The target was a DUF2471 domain-containing protein from Pseudomonadota.

Target sequence: MQHLELCERILEHYGAAGRVAAETLQDALRLNFDNGVEMEVRYPLSDAYAIAWRWGEAELRIDTAPLHPELATFPNHLHRDDGSLAADPLTRIDAAPWDNLRAVIDAVLQAPLLET

Starting minibinder sequence: NNYFNLDEEEKIFVDNLAEQLKKKFNLDNEDLKEEFKEKLEEILFAESEDEFYEAFDEIKGKFAKDEETAEALRGYMKYIVLPDFREYRRRR

Co-folded model of the target and the binder:
Amino acid sequence: MQHLELCERILEHYGAAGRVAAETLQDALRLNFDNGVEMEVRYPLSDAYAIAWRWGEAELRIDTAPLHPELATFPNHLHRDDGSLAADPLTRIDAAPWDNLRAVIDAVLQAPLLET
Amino acid sequence: NNYFNLDEEEKIFVDNLAEQLKKKFNLDNEDLKEEFKEKLEEILFAESEDEFYEAFDEIKGKFAKDEETAEALRGYMKYIVLPDFREYRRRR
């Protein structure tokens, strides 16, 4: 199962430093970051995913729902914490799931709202 | 065909979604185009898991070519499309 493999990759890559804890749920991954972020990952297909995270009251989400064709990265896109939509700065539909997930985790570890 | 009281933006979403699903999952045929959109509306506006599964069962029985396609379509709708649609509607 793809979530089990991703969970193992997360623990192997981030586990020694204790920066990210991960567990599998029935149809998702749940991650807890040392910066207080809580993240839920649903990756049913390599080209169909939703990565949602919360930091205090802020909620952000990257997903591949094909409902926003005006965005440059269609179908994947970012829901910002203020409710606005943006092109996805982190994932690519044709990338391996671990590469996409790693990019998101690294960015969120650095800046939970993706602001720099 | 307007089973729910959709605004114009929502109608465009349903049309676009129908075309994307047909392409992504190689779903069956133009002759059922309006019926397919009607069932998508039922899924998008389902108020319970029972309503979701009931409406989805009609789509998979009529439009998916095999069980593997039906299972992939169900997961895609449940976990990717529906949450995005509900969040977008809520914030408008």
């Amino acid at each position: 199962m793809q979530h089990l493999e991703l969970c193992e990759r997360i623990l192997e890559h981030y586990g020694a430093a204790g920066r990210v804890a991960a567990e599998t749920l029935q149809d998702a991954l749940r991650l807890n970051f040392d910066n207080g972020v809580e993240m839920e990952v649903r990756y049913p297909l390599s080209d169909a995913y939703a990565i949602a995270w919360r930091w205090g009251e802020a909620e952000l989400r990257i997903d591949t729902a094909p409902l926003h064709p005006e965005l440059a990265t269609f179908p994947n896109h970012l829901h910002r914490d203020d409710g606005s939509l943006a092109a996805d700065p982190l994932t690519r539909i044709d990338a391996a799931p671990w590469d996409n997930l790693r990019a998101v985790i690294d960015a969120v570890l650095q800046a939970p709202l993706l602001e720099t | 065909n307007n089973y729910f009281n959709l605004d114009e933006e929502e109608k465009i979403f349903v049309d676009n979604l129908a075309e994307q699903l047909k392409k992504k999952f190689n779903l069956d045929n133009e002759d059922l185009k309006e019926e397919f959109k009607e069932k998508l509306e039922e899924i998008l506006f389902a108020e319970s898991e029972d309503e979701f599964y009931e409406a989805f069962d009609e789509i998979k029985g009529k439009f998916a070519k095999d069980e593997e396609t039906a299972e992939a379509l169900r997961g895609y709708m449940k976990y990717i499309v529906l949450p995005d649609f509900r969040e977008y509607r809520r914030r408008r």

Every structure and effect reported here came from computational prediction of the interface, not from measurement.

## Mutant 1: L17S/K24R

Against the target, L17S/K24R made for a worse predicted binder. Both positions lay in binder helix 1. Leu17 had rested against target Leu67, whereas the small, polar serine only grazed target Pro66. Arg24 kept the salt bridge that lysine had made with target Asp47 and also reached target Leu45. The lost hydrophobic contact at position 17 seemed the likelier cost, although the mutations were not tested separately. The starting design remained the parent sequence, on which the next mutant was built.

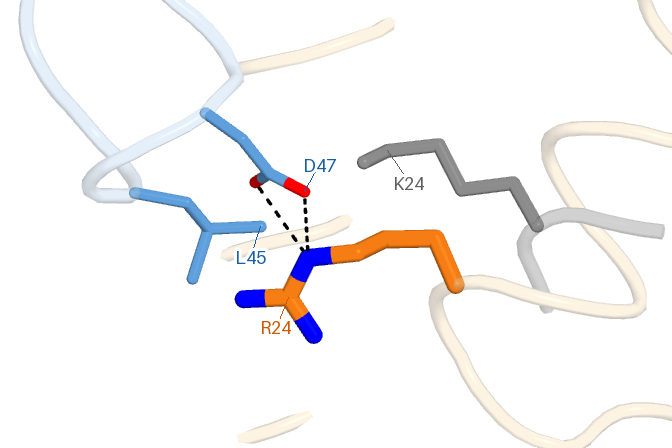
K24R beside target Leu45 and Asp47, with the old side chain in gray, the new one in orange and target residues in blue. Here and below, any dashes link polar atoms that lie close in one sampled model; the text follows the consensus of the predictions, so the two can differ.

## Mutant 2: I80Y/Y88N

I80Y/Y88N sent predicted affinity sharply down. In binder helix 4, Ile80 had nestled among target Pro44, Ala48, Tyr49, Ala50 and Ala65, while Tyr88 had lain against target His68 and Leu85. The mutant could not be placed reliably on the target, so its contacts were unknown. Tyrosine may have been too bulky for the isoleucine site, and asparagine may have been a poor substitute for an aromatic ring. Neither mutation was kept.

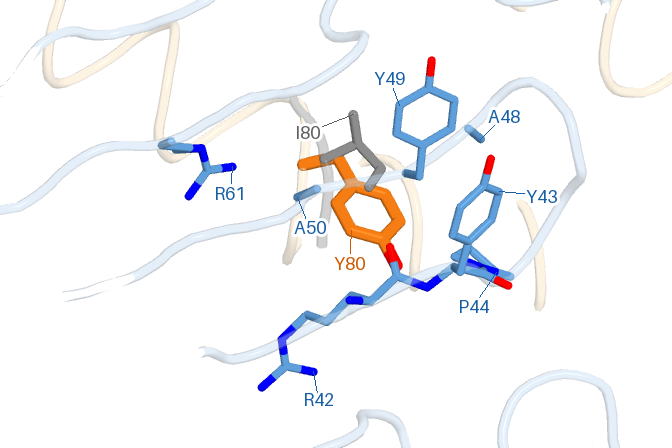
I80Y with target residues including Pro44, Ala48, Tyr49 and Ala50.

## Mutant 3: G75K/Y76F

G75K/Y76F raised the binder's predicted affinity. Gly75 in helix 4 had made no lasting contact, but lysine reached target Pro44. Phe76 lay against target Ala48 and Pro66 just as tyrosine had, suggesting that this nonpolar patch had no need of a hydroxyl. Lysine also favors a helix more than glycine does, so added contact, a steadier helix or a less polar ring could each have helped. Both mutations entered the parent sequence.

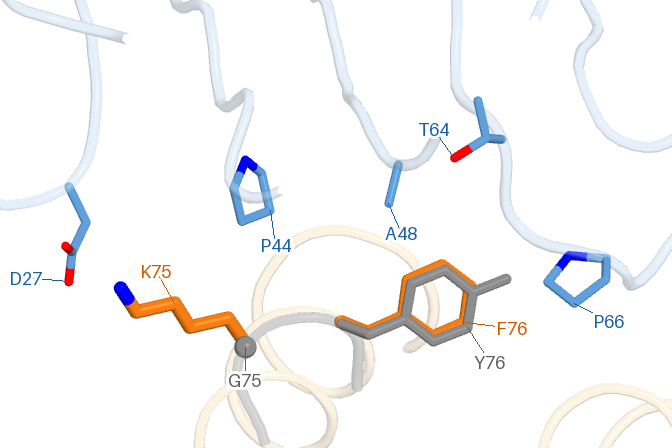
G75K/Y76F with target residues including Pro44, Ala48 and Pro66.

## Mutant 4: N16T/Q20Y

For N16T/Q20Y, the predicted outcome was a gain of affinity. In binder helix 1, Asn16 had only brushed target Pro69, while threonine settled against both Pro69 and Phe74. Tyr20 kept glutamine's contacts with target Pro66 and Phe74 and added Pro75. Binder Leu17 also picked up target Pro66, and binder Val81 met target Leu67. Aromatic rings stack well on prolines, so the pair probably covered this ring-rich loop surface better than the two amides had. Both mutations were carried forward.

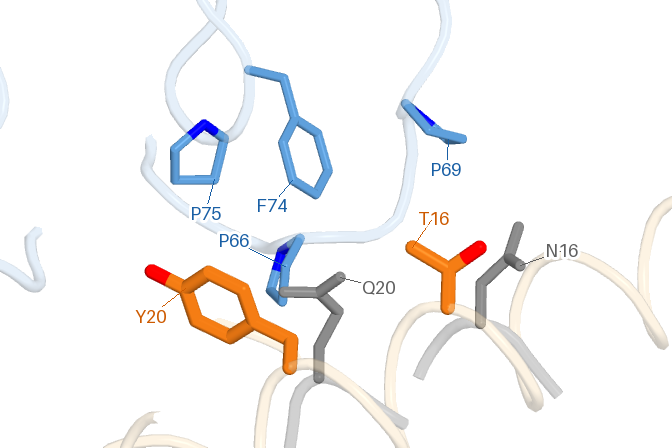
N16T/Q20Y with target Pro66, Pro69, Phe74 and Pro75.

## Mutant 5: F13M/L32G

Relative to the parent sequence, F13M/L32G improved modelled binding. Met13 in helix 1 touched target Leu67, as phenylalanine had, and position 32, in a binder loop, had no stable target contact before or after. The contacts therefore did not explain the gain. A flexible methionine might have fitted the leucine more closely, or glycine might have relaxed the loop. Both mutations joined the parent sequence.

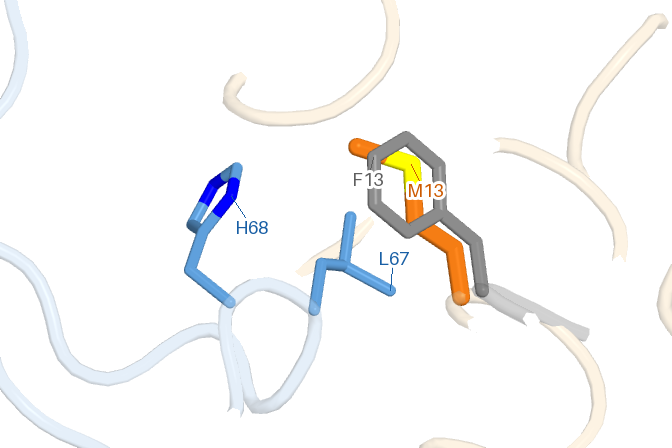
F13M with target Leu67 and His68.

## Mutant 6: Y79S/V81E

With Y79S/V81E, predicted binding deteriorated greatly versus the parent sequence. Tyr79 in helix 4 had hydrogen-bonded to target Asp27 and leaned on both Asp27 and Arg42, whereas serine touched only target Pro44. Val81 had contacted target Leu67, but glutamate met target Ala50 instead. The binder shifted on the target, and its Phe25 and Ala72 left target Leu45 as other contacts formed. Removing a large side chain and putting a charge at a hydrophobic contact were both plausible causes. The pair was dropped.

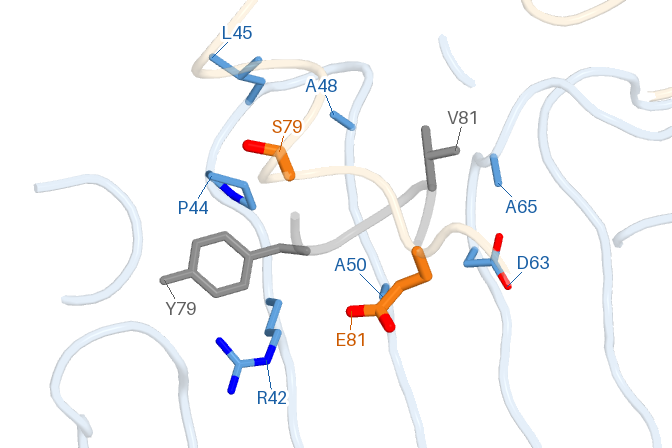
Y79S/V81E with target residues including Arg42, Pro44, Ala50 and Asp63.

## Mutant 7: Y20F/I80D

Y20F/I80D made for an essentially unchanged binder in the predictions. Phe20 retained tyrosine's contacts with target Pro66, Phe74 and Pro75, suggesting that the ring mattered more than the hydroxyl. Asp80 gave up most of isoleucine's packing and sat near the like charge of target Asp63, but it hydrogen-bonded to target Thr64 and to the backbone of Thr64 and Ala65. Those bonds may have offset the losses. The parent sequence stayed as it was.

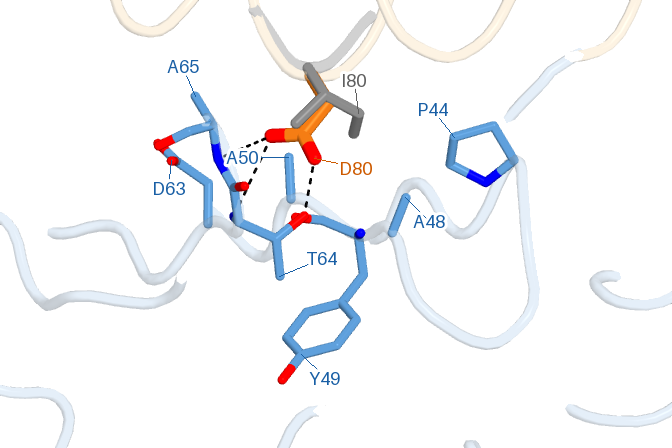
I80D with target residues including Asp63, Thr64 and Ala65.

## Mutant 8: Y20I/P83L

Computed affinity was far down for Y20I/P83L. Binder Tyr20 had spanned target Pro66, Phe74 and Pro75, while Pro83 in helix 4 had scarcely reached target Arg61. No dependable binding arrangement emerged for the mutant. A branched isoleucine may have failed to replace the flat ring, or removing proline may have altered the shape of helix 4, but neither idea could be checked against contacts. The mutations were discarded.

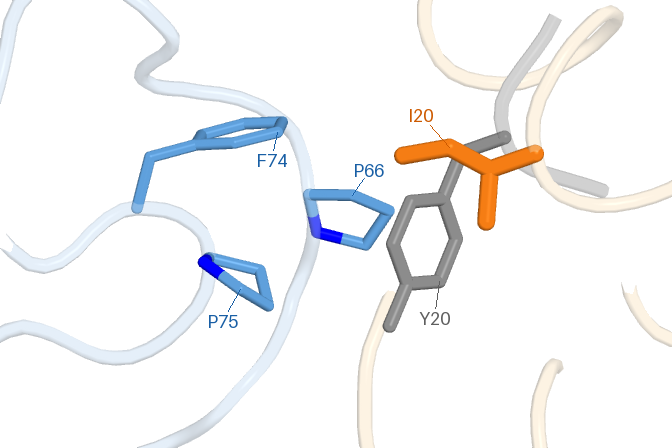
Y20I with target Pro66, Phe74 and Pro75.

## Mutant 9: K11R/N29V

K11R/N29V kept predicted affinity about the same. Neither binder position 11, in helix 1, nor position 29, in a loop, made a persistent target contact with the old or new side chain. The result was consistent with both lying outside the interface, and the parent sequence was retained.

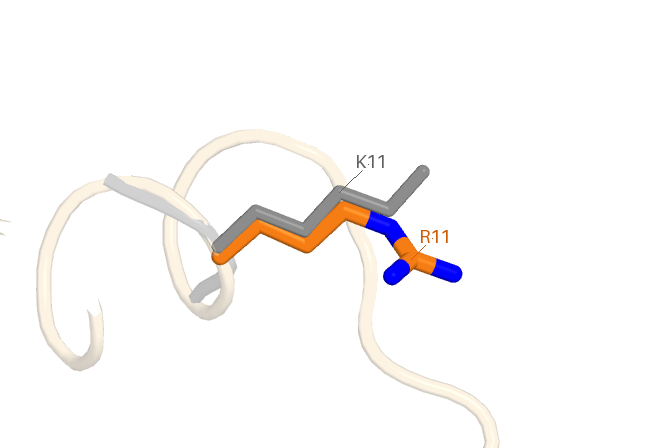
K11R, with no target residue close enough to be drawn.

## Mutant 10: Y79L/E87L

The prediction for Y79L/E87L was no real change in affinity. Leu79 lost tyrosine's hydrogen bond to target Asp27 but still lay against Asp27 and Arg42, added target Pro44 and made a backbone hydrogen bond with Arg42. Farther along helix 4, Leu87 contacted target Arg61 and His79, where glutamate had only skimmed His79. Meanwhile binder Phe25 and Ala72 lost target Leu45, and binder Ile80 lost target Thor64. Gains and losses appeared to balance, and neither mutation was adopted.

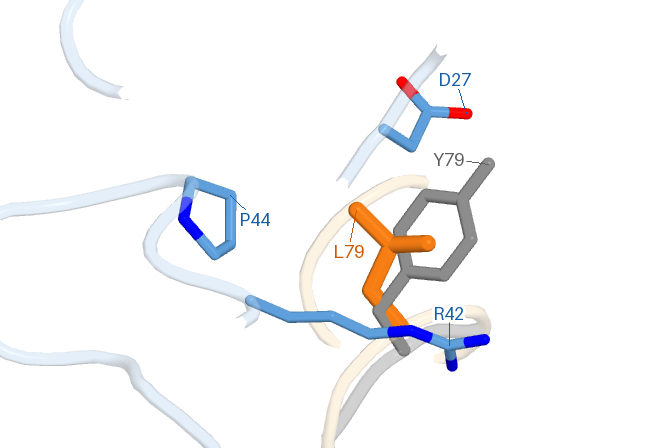
Y79L with target Asp27, Arg42 and Pro44.

## Mutant 11: Y20R/K75G

Compared with the parent sequence, Y20R/K75G reduced predicted binding. Arg20 still reached target Pro66, Phe74 and Pro75, although a flexible, charged side chain probably suited them less than an aromatic ring. Returning binder position 75 to glycine removed its contact with target Pro44, and contacts elsewhere with target Leu45 and Thor64 also went. This agreed with a useful role for Lys75 in mutant 3 without isolating it. The parent sequence kept Tyr20 and Lys75.

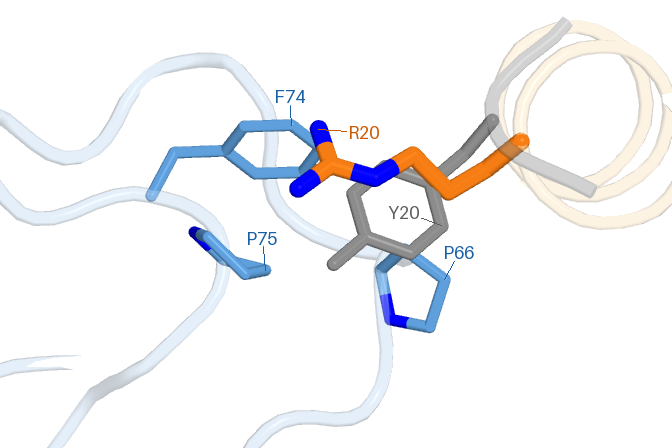
Y20R with target Pro66, Phe74 and Pro75.

## Mutant 12: L17I/Y20L

Modelled binding deteriorated steeply with L17I/Y20L. Ile17 held on to target Leu67 but lost Pro66, while Leu20 kept target Pro66 and lost Phe74 and Pro75. Binder Ile12 and Thr16 also came away from target Pro69, and Thr16 from target Phe74. New salt bridges joined binder Arg74 and Lys75 to target Asp27, and binder Asp84 to target Arg61, but evidently did not compensate. Helix 1 seemed to need particular side-chain shapes as well as hydrophobicity. Neither mutation was kept.

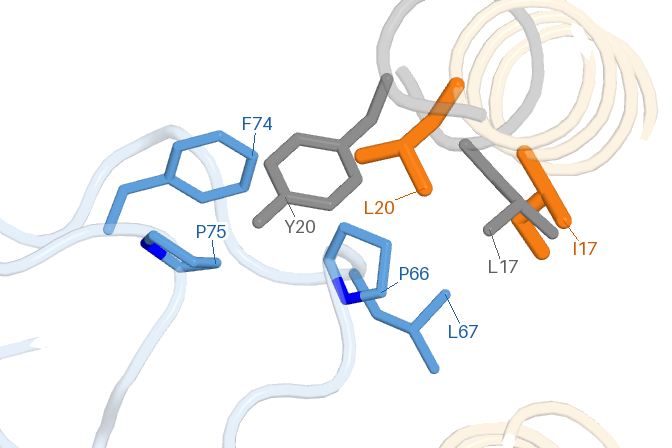
L17I/Y20L with target Pro66, Leu67, Phe74 and Pro75.

## Mutant 13: K24P/Y79Q

K24P/Y79Q yielded a binder predicted to be weaker. Pro24 lost lysine's salt bridge with target Asp47 and made no lasting contact of its own. Lacking a backbone amide hydrogen, it may also have disturbed helix 1. Gln79 stayed against target Arg42 but lost tyrosine's packing and hydrogen bond with target Asp27. Binder Phe25 and Ala72 left target Leu45 as well. Either mutation could have caused the decline, and both were dropped.

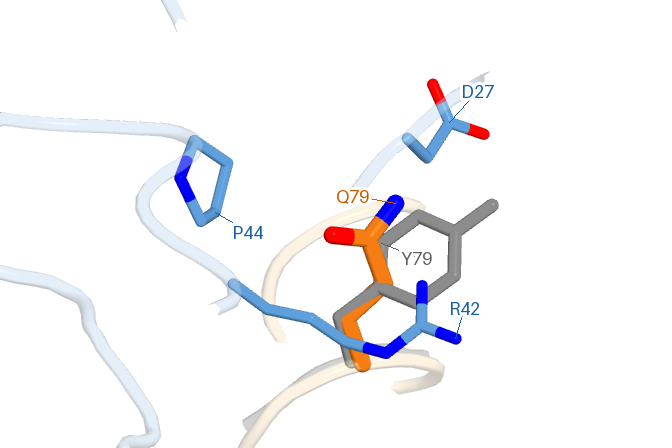
Y79Q with target Asp27, Arg42 and Pro44.

## Mutant 14: T16S/R91M

Predicted affinity was roughly flat for T16S/R91M. Ser16 kept threonine's contact with target Pro69 and lost Phe74, but gained a hydrogen bond to the backbone of target Pro66, possibly an even trade. Near the end of helix 4, Met91 rested on target Gly83 as arginine had, suggesting that this contact did not depend on a charge. The parent sequence was left unchanged.

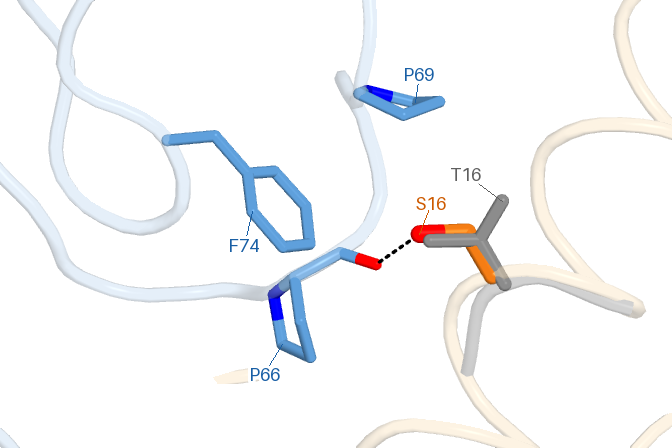
T16S with target Pro66, Pro69 and Phe74.

## Mutant 15: K24D/I80R

K24D/I80R greatly lowered computed affinity. Asp24 reversed the charge that had paired with target Asp47, and the salt bridge disappeared. Arg80 retained only target Ala48 and Tyr49 from isoleucine's broad set of neighbors. The binder also lost contacts with target Pro44 and Leu45, although its Glu87 gained a salt bridge with target Arg61. Charge repulsion at position 24 and an overlong side chain at position 80 may both have contributed. The pair was discarded.

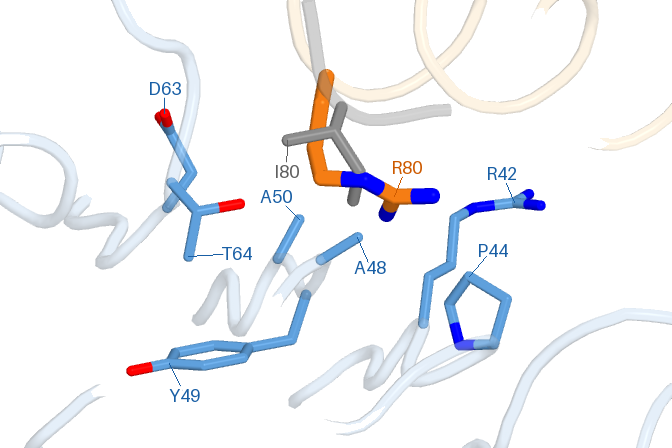
I80R with target residues including Pro44, Ala48, Tyr49 and Ala50.

## Mutant 16: P83Y/D84S

For P83Y/D84S, the predicted outcome was a large loss of affinity. Asp84 in helix 4 had hydrogen-bonded to target His68, His77 and His79 and sat against Asp63, Ala65 and Leu67. Serine made only a hydrogen bond to target Asp63. Tyr83 bonded to target Asp27 and touched Arg42, where proline had merely grazed Arg61, while binder contacts with target Pro44 and Leu45 were lost. Losing the histidine network probably outweighed any relief of repulsion between the aspartates, although mutant 8 had also replaced Pro83 and fared badly. Neither mutation was carried forward.

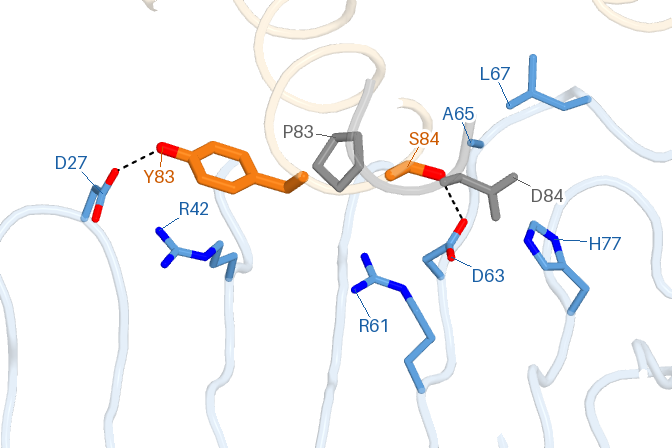
P83Y/D84S with target residues including Asp27, Arg42, Asp63 and His77.

## Mutant 17: A72E/Y79F

A72E/Y79F did essentially nothing to predicted binding relative to the parent sequence. Glu72 in helix 4 touched target Leu45, as alanine had. Phe79 remained against target Asp27 and Arg42 without tyrosine's hydrogen bond. Together with the leucine in mutant 10, this suggested that nonpolar bulk at binder position 79 counted for more than the hydroxyl. The mutations were not adopted.

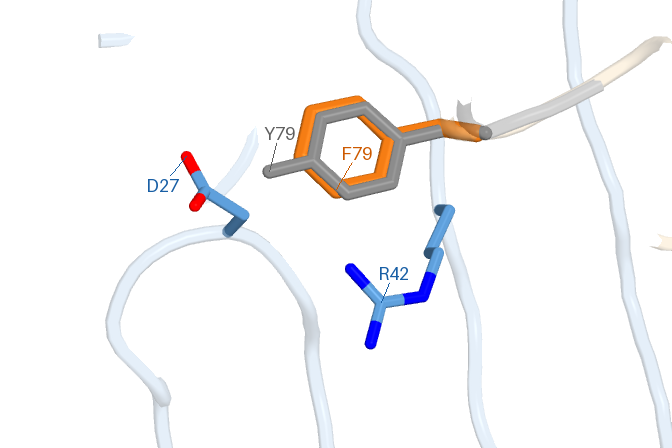
Y79F with target Asp27 and Arg42.

## Mutant 18: I80F/R91N

With I80F/R91N, modelled binding deteriorated versus the parent sequence. Phe80 kept target Pro44, Ala48, Tyr49 and Ala50 and added Arg42, but lost Thr64 and Ala65. Asn91 preserved arginine's contact with target Gly83. Binder Glu87 gained target His79, while binder Phe25 and Ala72 lost target Leu45 and Lys75 lost target Pro44. The larger ring may have wedged these neighboring contacts apart, though its effect was not isolated. The pair was dropped.

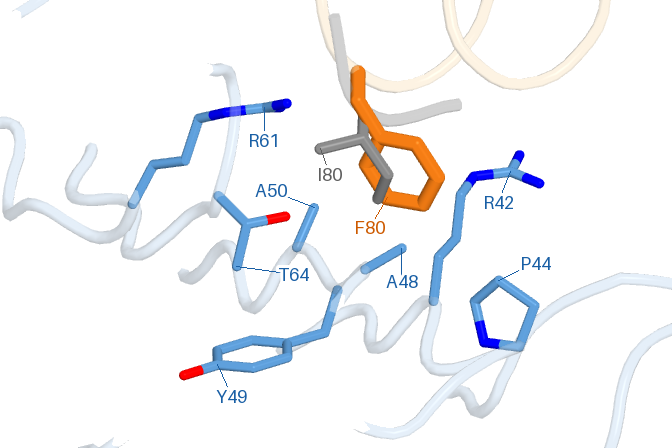
I80F with target residues including Arg42, Pro44, Ala48, Tyr49 and Ala50.

## Final design and target preferences

The best design was mutant 5, which carried F13M/N16T/Q20Y/L32G/G75K/Y76F. It was predicted to bind far better than the starting design, and its interface was modelled with confidence.

Final sequence: NNYFNLDEEEKIMVDTLAEYLKKKFNLDNEDGKEEFKEKLEEILFAESEDEFYEAFDEIKGKFAKDEETAEALRKFMKYIVLPDFREYRRRR

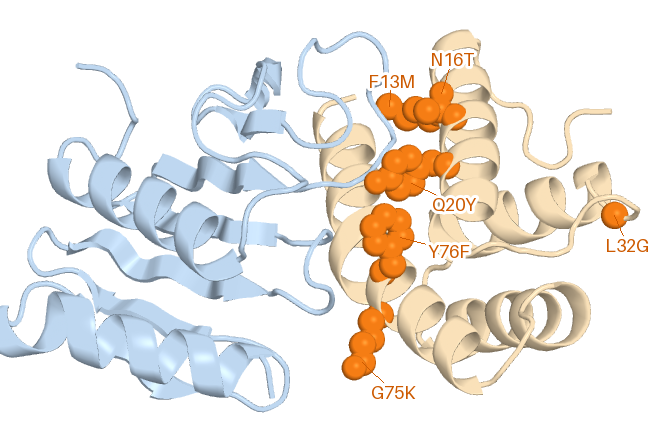
The final complex, with the target in pale blue, the binder in pale orange and side chains that differ from the start as orange spheres.

The predictions favored an interface carried by binder helices 1 and 4. On helix 1, they preferred an aromatic ring at position 20 over target Pro66, Phe74 and Pro75, leucine at 17 against target Pro66 and Leu67, threonine or serine at 16 by target Pro69, and a positive charge at 24 facing target Asp47. Binder Met13, Val81 and Phe85 added hydrophobic cover around target Leu67.

On helix 4, they favored lysine at 75 beside target Pro44, phenylalanine at 76 against target Ala48 and Pro66, and tyrosine, phenylalanine or leucine at 79 against target Asp27 and Arg42. Position 80 suited a compact side chain, with isoleucine packing broadly and a hydrogen-bonding aspartate tolerated. Binder Asp84, next to Pro83, engaged the target's His68, His77 and His79.

Because mutations came in pairs, these single-position preferences remained inferences. On that basis, the predictions argued against aromatic residues or arginine at binder position 80, aliphatic residues or arginine at 20, serine or isoleucine at 17, proline or aspartate at 24, glycine at 75, serine or glutamine at 79, glutamate at 81, and replacing Pro83 or Asp84.